# Reshaping an antibody interface with KhpA

KhpA is an RNA-binding protein from Bacillota, and the sequence used here may represent one domain of it. The antibody Fv was modelled against a site spanning helices, strands and loops, where an exposed nonpolar patch lay alongside a cluster of basic side chains and an acidic stretch of strand.

Target sequence: MKEMIEVIAKALVTNPDAVTVTETVTERETVLTLHVDPADMGKVIGKQGRIAKAIRTVLKAKAIRDDVRVSLDIE

Starting Fv: VH: QVQLVQSGAEMKKPGASVKVSCKASGYTFTSYDIHWVRQAPGQGLEWMGWINKGSGYTNYAQKFQDWVTMTRDTSINTAYMELRLRSDDTAVYYCARNANPITKVYLDDWGQGTLVTVSS VL: DIQMTQSPSFLSASVGDRVTITCRASQGIDDDLAWYQQKPGKAPKLLIYAADELERGVPSRFGGSGSGTEFTLTISSLQPEDFATYYCQQSDDYPVTFGPGTKVEIK

This is the structural model for those sequences.
Amino acid sequence: MKEMIEVIAKALVTNPDAVTVTETVTERETVLTLHVDPADMGKVIGKQGRIAKAIRTVLKAKAIRDDVRVSLDIE
Amino acid sequence: QVQLVQSGAEMKKPGASVKVSCKASGYTFTSYDIHWVRQAPGQGLEWMGWINKGSGYTNYAQKFQDWVTMTRDTSINTAYMELRLRSDDTAVYYCARNANPITKVYLDDWGQGTLVTVSS
Amino acid sequence: DIQMTQSPSFLSASVGDRVTITCRASQGIDDDLAWYQQKPGKAPKLLIYAADELERGVPSRFGGSGSGTEFTLTISSLQPEDFATYYCQQSDDYPVTFGPGTKVEIK
């Protein structure tokens, strides 16, 4: 799932070298944190949050397939 | 102890603007997004928009697009909401922080609210 | 926009009663639902997040359940300090939207 988020984010941003994804496992869920260059924040969030929602939707579909709980944070 | 302290009540006329401040303490300001929510007298809660913790990227509810501007000053841990007022904008305006990732919003700490009264 | 409804709009109950408040979303929102309590003249207070997770410091008499489009907030034994208005809130899609509120009065 990390790699999927990285590939998507690198395709959306102007500074792909700043893209990293970190994973924190809690009792309830896995939190994936996407880090981007601050100048690229709008490219991964999108107008009205639409890009971030699309990424979350793809992540949720993968999580259902793998029977795990995940959430996405963007910094 | 997390605290969000807002500026005091304002009385304004239609066509004026108001700028409400929200000073944060007790946590790392740049680690949590700030959301703004308003409540007209006797009415429910209405989400206005948010400002991203680090970048300052903003996202507004469509109803407030072109009317509201949200900013922050990370050097003094303060968020601002500026609204160009119409006659129906009388409400208590709250700032609140989002305790969870950007794609889930639950507002775990709220300011005390700022009453903005708009009268002709 | 995702529209949220609540029922009942008002309820009156005695101390010790079990109280149930229902929230419905106009489309599926998974478990992306929060519940807030608001007392007169005060800011809302987060009670429940992720539909069923109790926020730290919230009394265990409060509980949440549901997923998809239907959610409930339950107060297992109503206390005098529980008179308030209760709001549900979804965050599955922007704009974030709240239910219209349920006012709970204590007899």

Binder residues carry the prefix H: for the heavy chain or L: for the light chain, and unprefixed residues belong to KhpA. Numbering is sequential along each chain and follows no antibody convention. All structures and effects on binding were computed, not measured. Each variant was made from the template, meaning the best design up to that point.

## 1. H:Y106R and L:D92W

Together, H:Y106R and L:D92W appeared to improve predicted binding to KhpA. L:D92 had formed salt bridges with R56 and K60, whereas the tryptophan lay against K53 and R56, whose long side chains can accommodate an aromatic face. H:106, in CDR-H3, made no persistent target contact as either tyrosine or arginine. The gain could not be assigned to one change, and both entered the template.

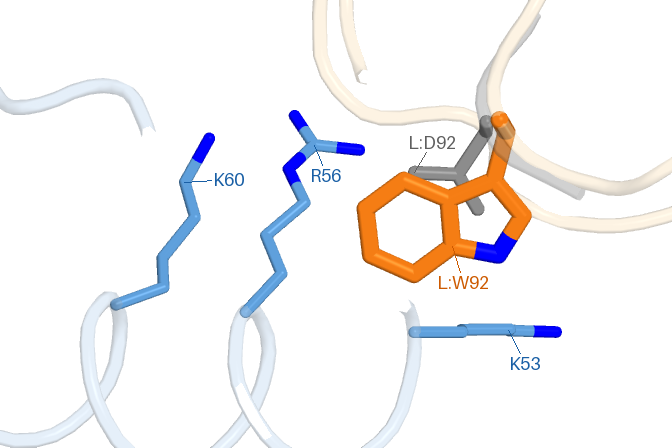
L:D92W beside K53, R56 and K60, with the old side chain gray, the new one orange and target residues blue. The close-ups each come from a single predicted structure, whose polar contacts are dashed; the discussion ignores those that don't recur across predictions.

## 2. H:A99G and L:W92D

The variant with H:A99G and L:W92D was expected to bind about as well as the template. The restored aspartate in CDR-L3 exchanged aromatic packing for salt bridges to R56 and K60, while H:99 had no lasting contact before or after. Either chemistry seemed acceptable at L:92, a caution against crediting the earlier gain to tryptophan alone. The template stayed as it was.

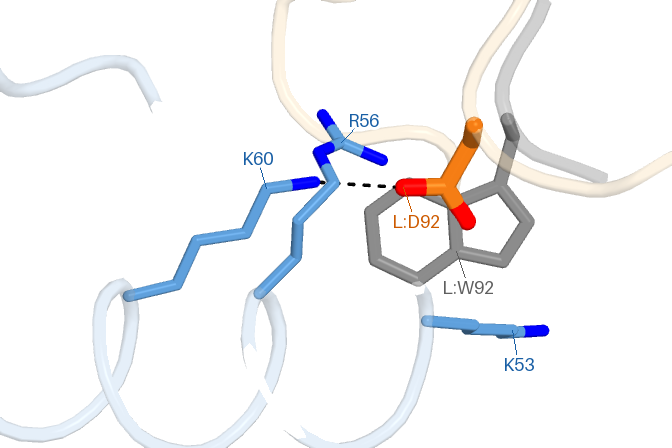
L:W92D with K53, R56 and K60.

## 3. H:N59T and H:N100R

When introduced into this binder, H:N59T and H:N100R greatly improved predicted binding. In CDR-H3, H:N100 had lacked a steady partner, but the arginine rested against D73 and formed salt bridges with D73 and E75, complementing the acidic strand. In CDR-H2, H:N59 had only grazed the target, whereas threonine packed against Q48, and the neighbouring H:Y60 backbone gained a hydrogen bond to that residue. Either change could have contributed, and both were carried forward.

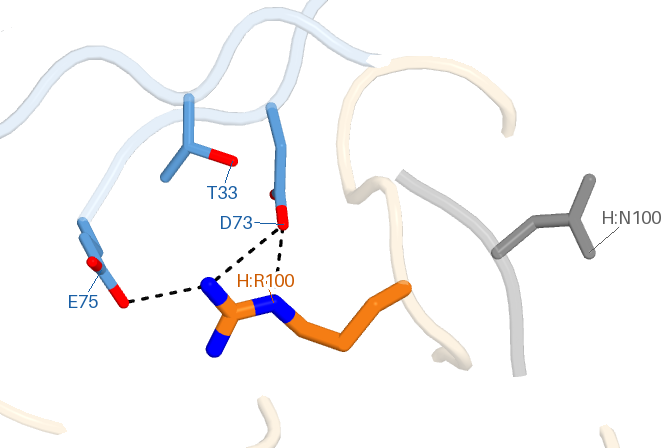
H:N100R with T33, D73 and E75.

## 4. H:N52G and H:P101H

The complex bearing H:N52G and H:P101H was predicted to be far looser than with the template. Glycine removed the packing of H:N52 against M41, and the histidine lay against V31 and S71 where proline had met D73. The flanking residues also let go of D73, with H:R100 losing its packing and salt bridge and H:I102 its backbone hydrogen bond. The rigid proline may have been holding CDR-H3 in register, although its role was not isolated. Neither change was kept.

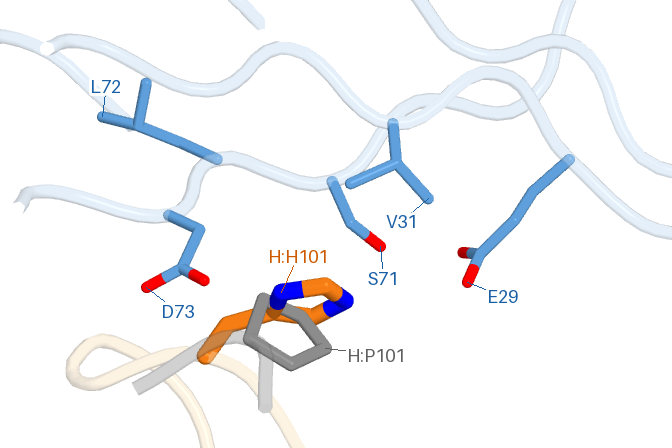
H:P101H with E29, V31, S71, L72 and D73.

## 5. H:Y57W and H:R100D

Modelled binding by the variant with H:Y57W and H:R100D resembled that of the template. Tryptophan in CDR-H2 covered M41, G42 and I45 as tyrosine had, without the hydrogen bond to the G46 backbone. Aspartate gave up the arginine's contacts with D73 and E75, which made the even outcome surprising. New packing of H:K53 on E75, H:P101 on V31 and H:I102 on I45 may have compensated. The template was retained.

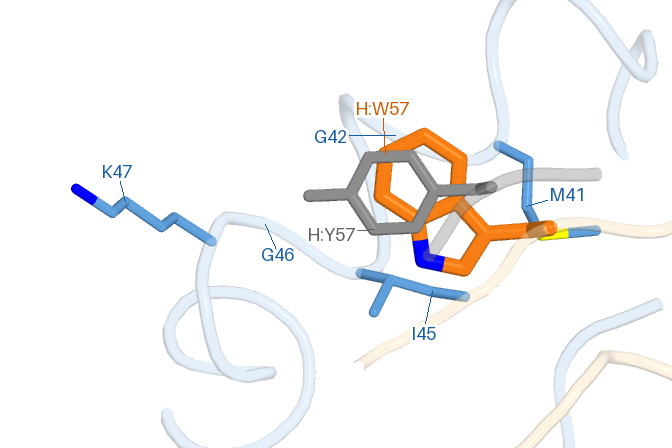
H:Y57W with M41, G42, I45, G46 and K47.

## 6. L:W92R

Basically, L:W92R pushed predicted binding downward. The tryptophan had leaned on K53, but arginine only brushed T57, and CDR-H3 lost some packing against R56, D73 and I74. Since both tryptophan and aspartate had been tolerated here, the likely difficulty was placing a positive charge near K53, R56 and K60. The template kept its tryptophan.

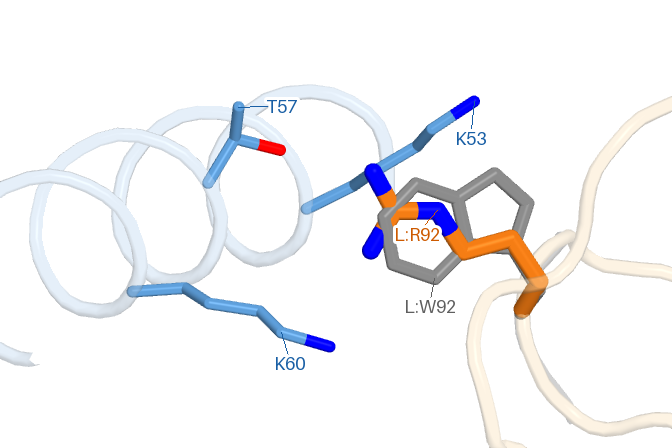
L:W92R with K53, T57 and K60.

## 7. H:Y57Q and H:T59N

H:Y57Q with H:T59N appeared to impair modelled binding severely. Glutamine kept contact with G42 but lost M41, I45 and the hydrogen bond to G46, and a flexible polar side chain was probably poor cover for this nonpolar patch. Asparagine at H:59 replaced the packing against Q48 with glancing contacts. Both losses could have mattered, and the variant was set aside.

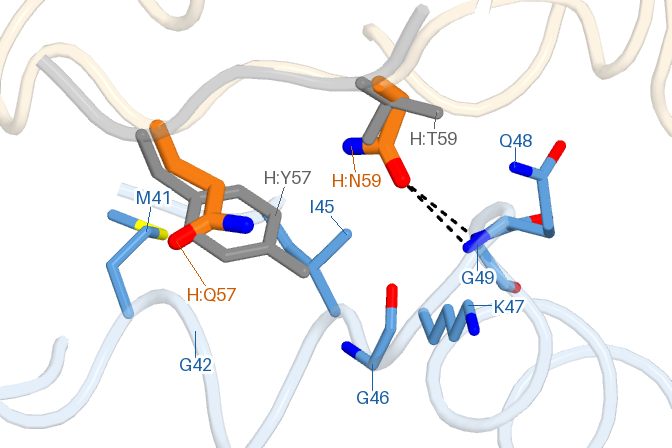
H:Y57Q and H:T59N with M41, G42 and I45 through G49.

## 8. H:Y57F

The H:Y57F variant was expected to bind about as tightly as the template. Phenylalanine still lay on G42 and I45, although the M41 contact and the hydrogen bond to G46 were gone. Taken with the tryptophan variant, this suggested that the aromatic ring mattered more than the hydroxyl. Tyrosine remained in the template.

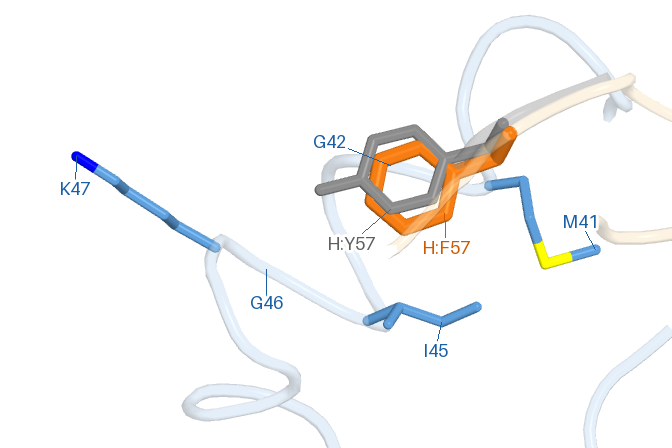
H:Y57F with M41, G42, I45, G46 and K47.

## 9. H:Y57G and L:D32Q

Introduced together, H:Y57G and L:D32Q sharply weakened predicted binding. They removed the ring covering M41, G42 and I45 and the CDR-L1 charge that had paired with R56. The Fv could no longer be placed reliably on KhpA, so no new contacts could be described, and the pair was dropped.

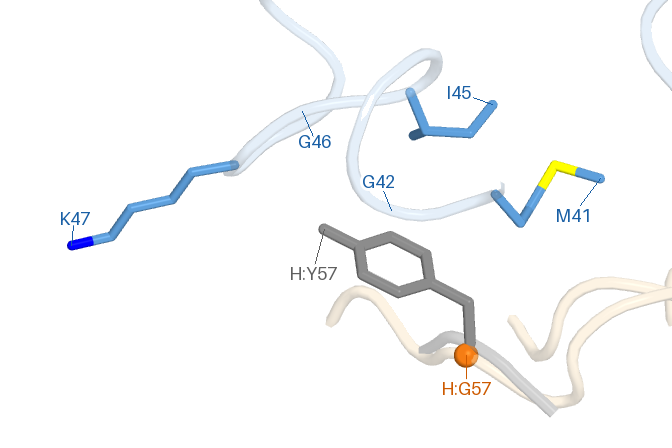
H:Y57G, with the variant laid onto the template's pose, beside M41, G42, I45, G46 and K47.

## 10. L:D32Q

The complex bearing L:D32Q alone was predicted to be about as tight as with the template. Glutamine lost the salt bridge to R56 and only skimmed R56 and K60. Nearby, H:T103 lost contacts with R56, while the L:W92 backbone gained a hydrogen bond to it and H:K104 reached E29 and S71. This tolerance pointed to H:Y57G as the main liability in the previous variant, though a joint effect remained possible. The template was unchanged.

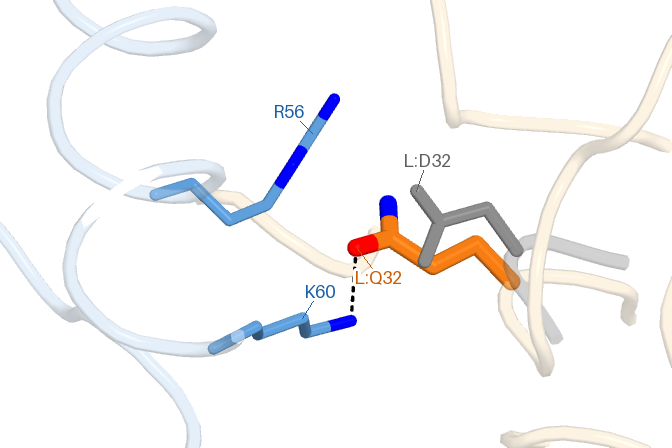
L:D32Q with R56 and K60.

## 11. H:T59N and H:K104G

Computed binding by the variant with H:T59N and H:K104G trailed that of the template. Asparagine again failed to pack against Q48, and the H:Y60 backbone hydrogen bond disappeared. Glycine removed a positive charge near K60 and R69, which might have helped, but it may also have loosened CDR-H3, where H:R100 lost its packing on D73 and salt bridge to E75. The effects could not be separated, and neither change was adopted.

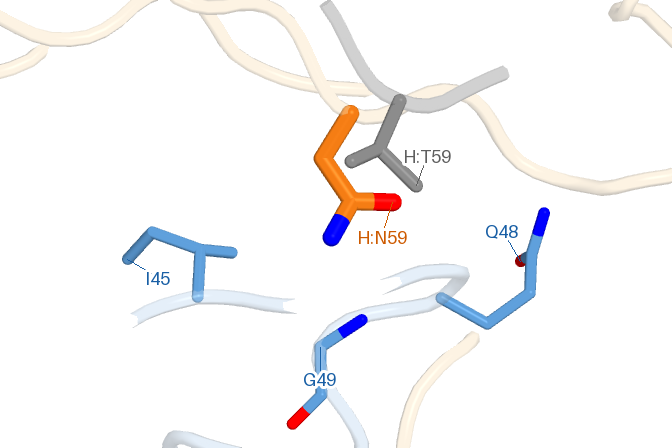
H:T59N with I45, Q48 and G49.

## 12. H:K104R

H:K104R pushed predicted binding upward. The lysine had sat near K60 and R69 without an acidic partner on the target, whereas arginine formed a salt bridge with E29. It was still close to like charges, now including R56, so its longer reach and broad guanidinium group presumably gained more than repulsion cost. L:W92 also picked up packing against K60. This variant became the template.

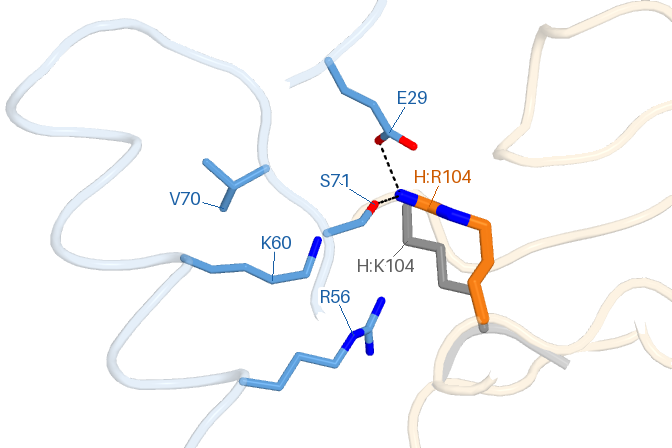
H:K104R with E29, R56, K60, V70 and S71.

## 13. H:R100I

H:R100I appeared to impair computed binding. Isoleucine barely reached V31 and D73 and could not replace the salt bridges to D73 and E75, although H:K53 now paired with D73. This single change supported a contribution from the arginine, probably through its reach and charge. The earlier tolerance of aspartate alongside H:Y57W suggested, however, that the loss could be offset in some settings. Arginine was retained.

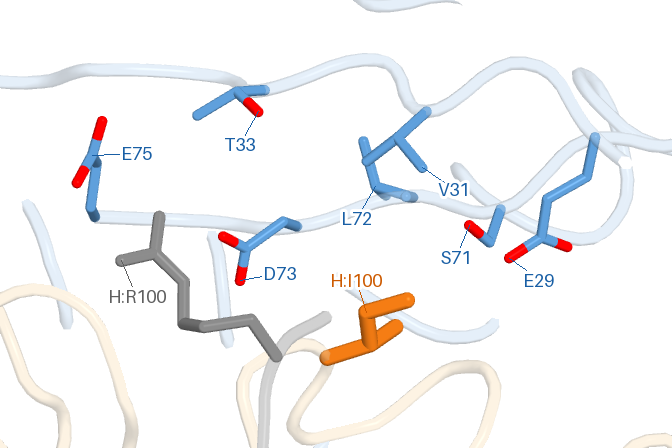
H:R100I with nearby target residues, including V31, D73 and E75.

## 14. H:R100Y and L:S91D

The variant with H:R100Y and L:S91D was expected to bind far less tightly than the template. Tyrosine settled against V31 and gave up the salt bridges to the acidic strand. L:S91 had scarcely met R56, and the aspartate made a backbone hydrogen bond to K53 but no salt bridge. Heavy-chain contacts with P38, M41 and Q48 were also lost, suggesting a wider disturbance that could not be traced to one change. Both were discarded.

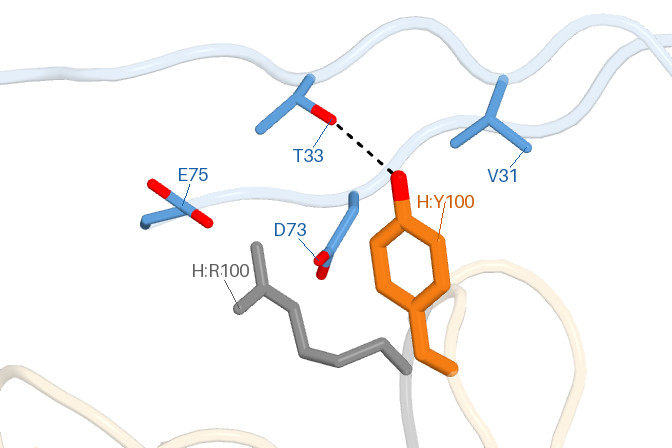
H:R100Y with V31, T33, D73 and E75.

## 15. H:R104H and L:D30Y

When placed in the template, H:R104H and L:D30Y weakened predicted binding. The shorter, mostly neutral histidine lost the salt bridge to E29 and only grazed S71. In CDR-L1, tyrosine traded a salt bridge with K60 for packing against K60 and I64. The added packing apparently did not repay the lost charge pairing, and the template stood.

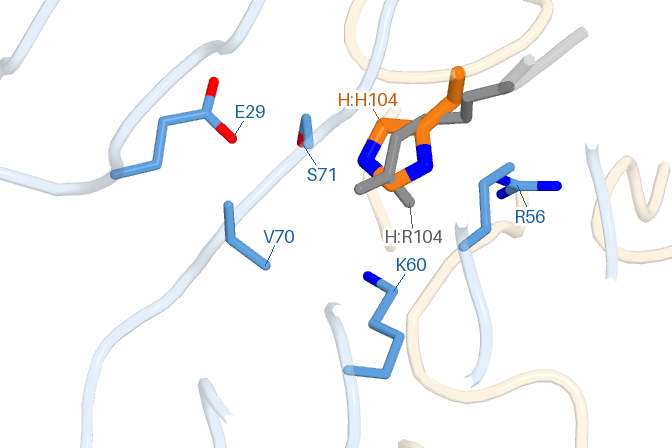
H:R104H with E29, R56, K60, V70 and S71.

## 16. H:R100N and L:D93S

The complex bearing H:R100N and L:D93S was predicted to be looser than with the template. Asparagine lost D73 and E75 and made only marginal contact with E29. Serine in CDR-L3 still lay against K53 but could not form the aspartate's salt bridge. Each change removed charge complementarity, so either could have been responsible, and neither was kept.

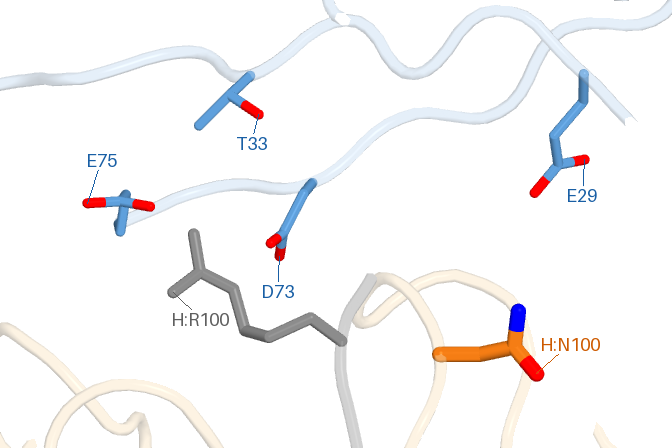
H:R100N with E29, T33, D73 and E75.

## The resulting design and what KhpA favors

The best design was variant 12, which carried H:N59T, H:N100R, H:K104R, H:Y106R and L:D92W. Its interface was modelled with confidence, and its predicted binding was far better than that of the starting Fv.

Final Fv: VH: QVQLVQSGAEMKKPGASVKVSCKASGYTFTSYDIHWVRQAPGQGLEWMGWINKGSGYTTYAQKFQDWVTMTRDTSINTAYMELRLRSDDTAVYYCARNARPITRVRLDDWGQGTLVTVSS VL: DIQMTQSPSFLSASVGDRVTITCRASQGIDDDLAWYQQKPGKAPKLLIYAADELERGVPSRFGGSGSGTEFTLTISSLQPEDFATYYCQQSWDYPVTFGPGTKVEIK

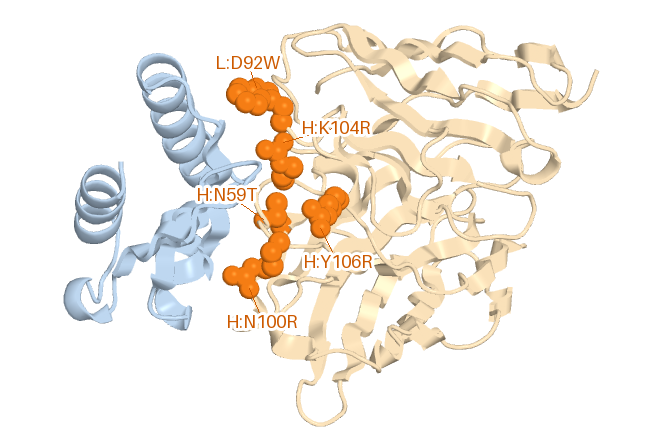
The whole final complex, with KhpA pale blue, the Fv pale orange and side chains that differ from the start as orange spheres.

In CDR-H2, the predictions favored an aromatic ring at H:57 over G42 and I45, with the hydroxyl optional. Threonine at H:59, against Q48, seemed preferable to asparagine, although it was never changed alone. In CDR-H3, single changes supported arginine at H:100, facing D73 and E75, and at H:104, reaching E29. Between them, H:P101, H:I102 and H:T103 lay along L72 to I74. H:R106 made no steady contact, and its contribution remained unknown.

The light chain met the basic surface mostly with acidic side chains, including L:D30 at K60 and L:D93 at K53, although the charge at L:32 was dispensable and L:92 accommodated tryptophan or aspartate. The predictions argued against arginine at L:92 and, from paired changes, against glycine or glutamine at H:57, replacing H:N52 and H:P101 together, or giving up charge pairs on both chains at once. Overall, they favored aromatic cover for the nonpolar patch, long basic side chains directed at the target's acids, and acidic or aromatic partners for its basic helical face.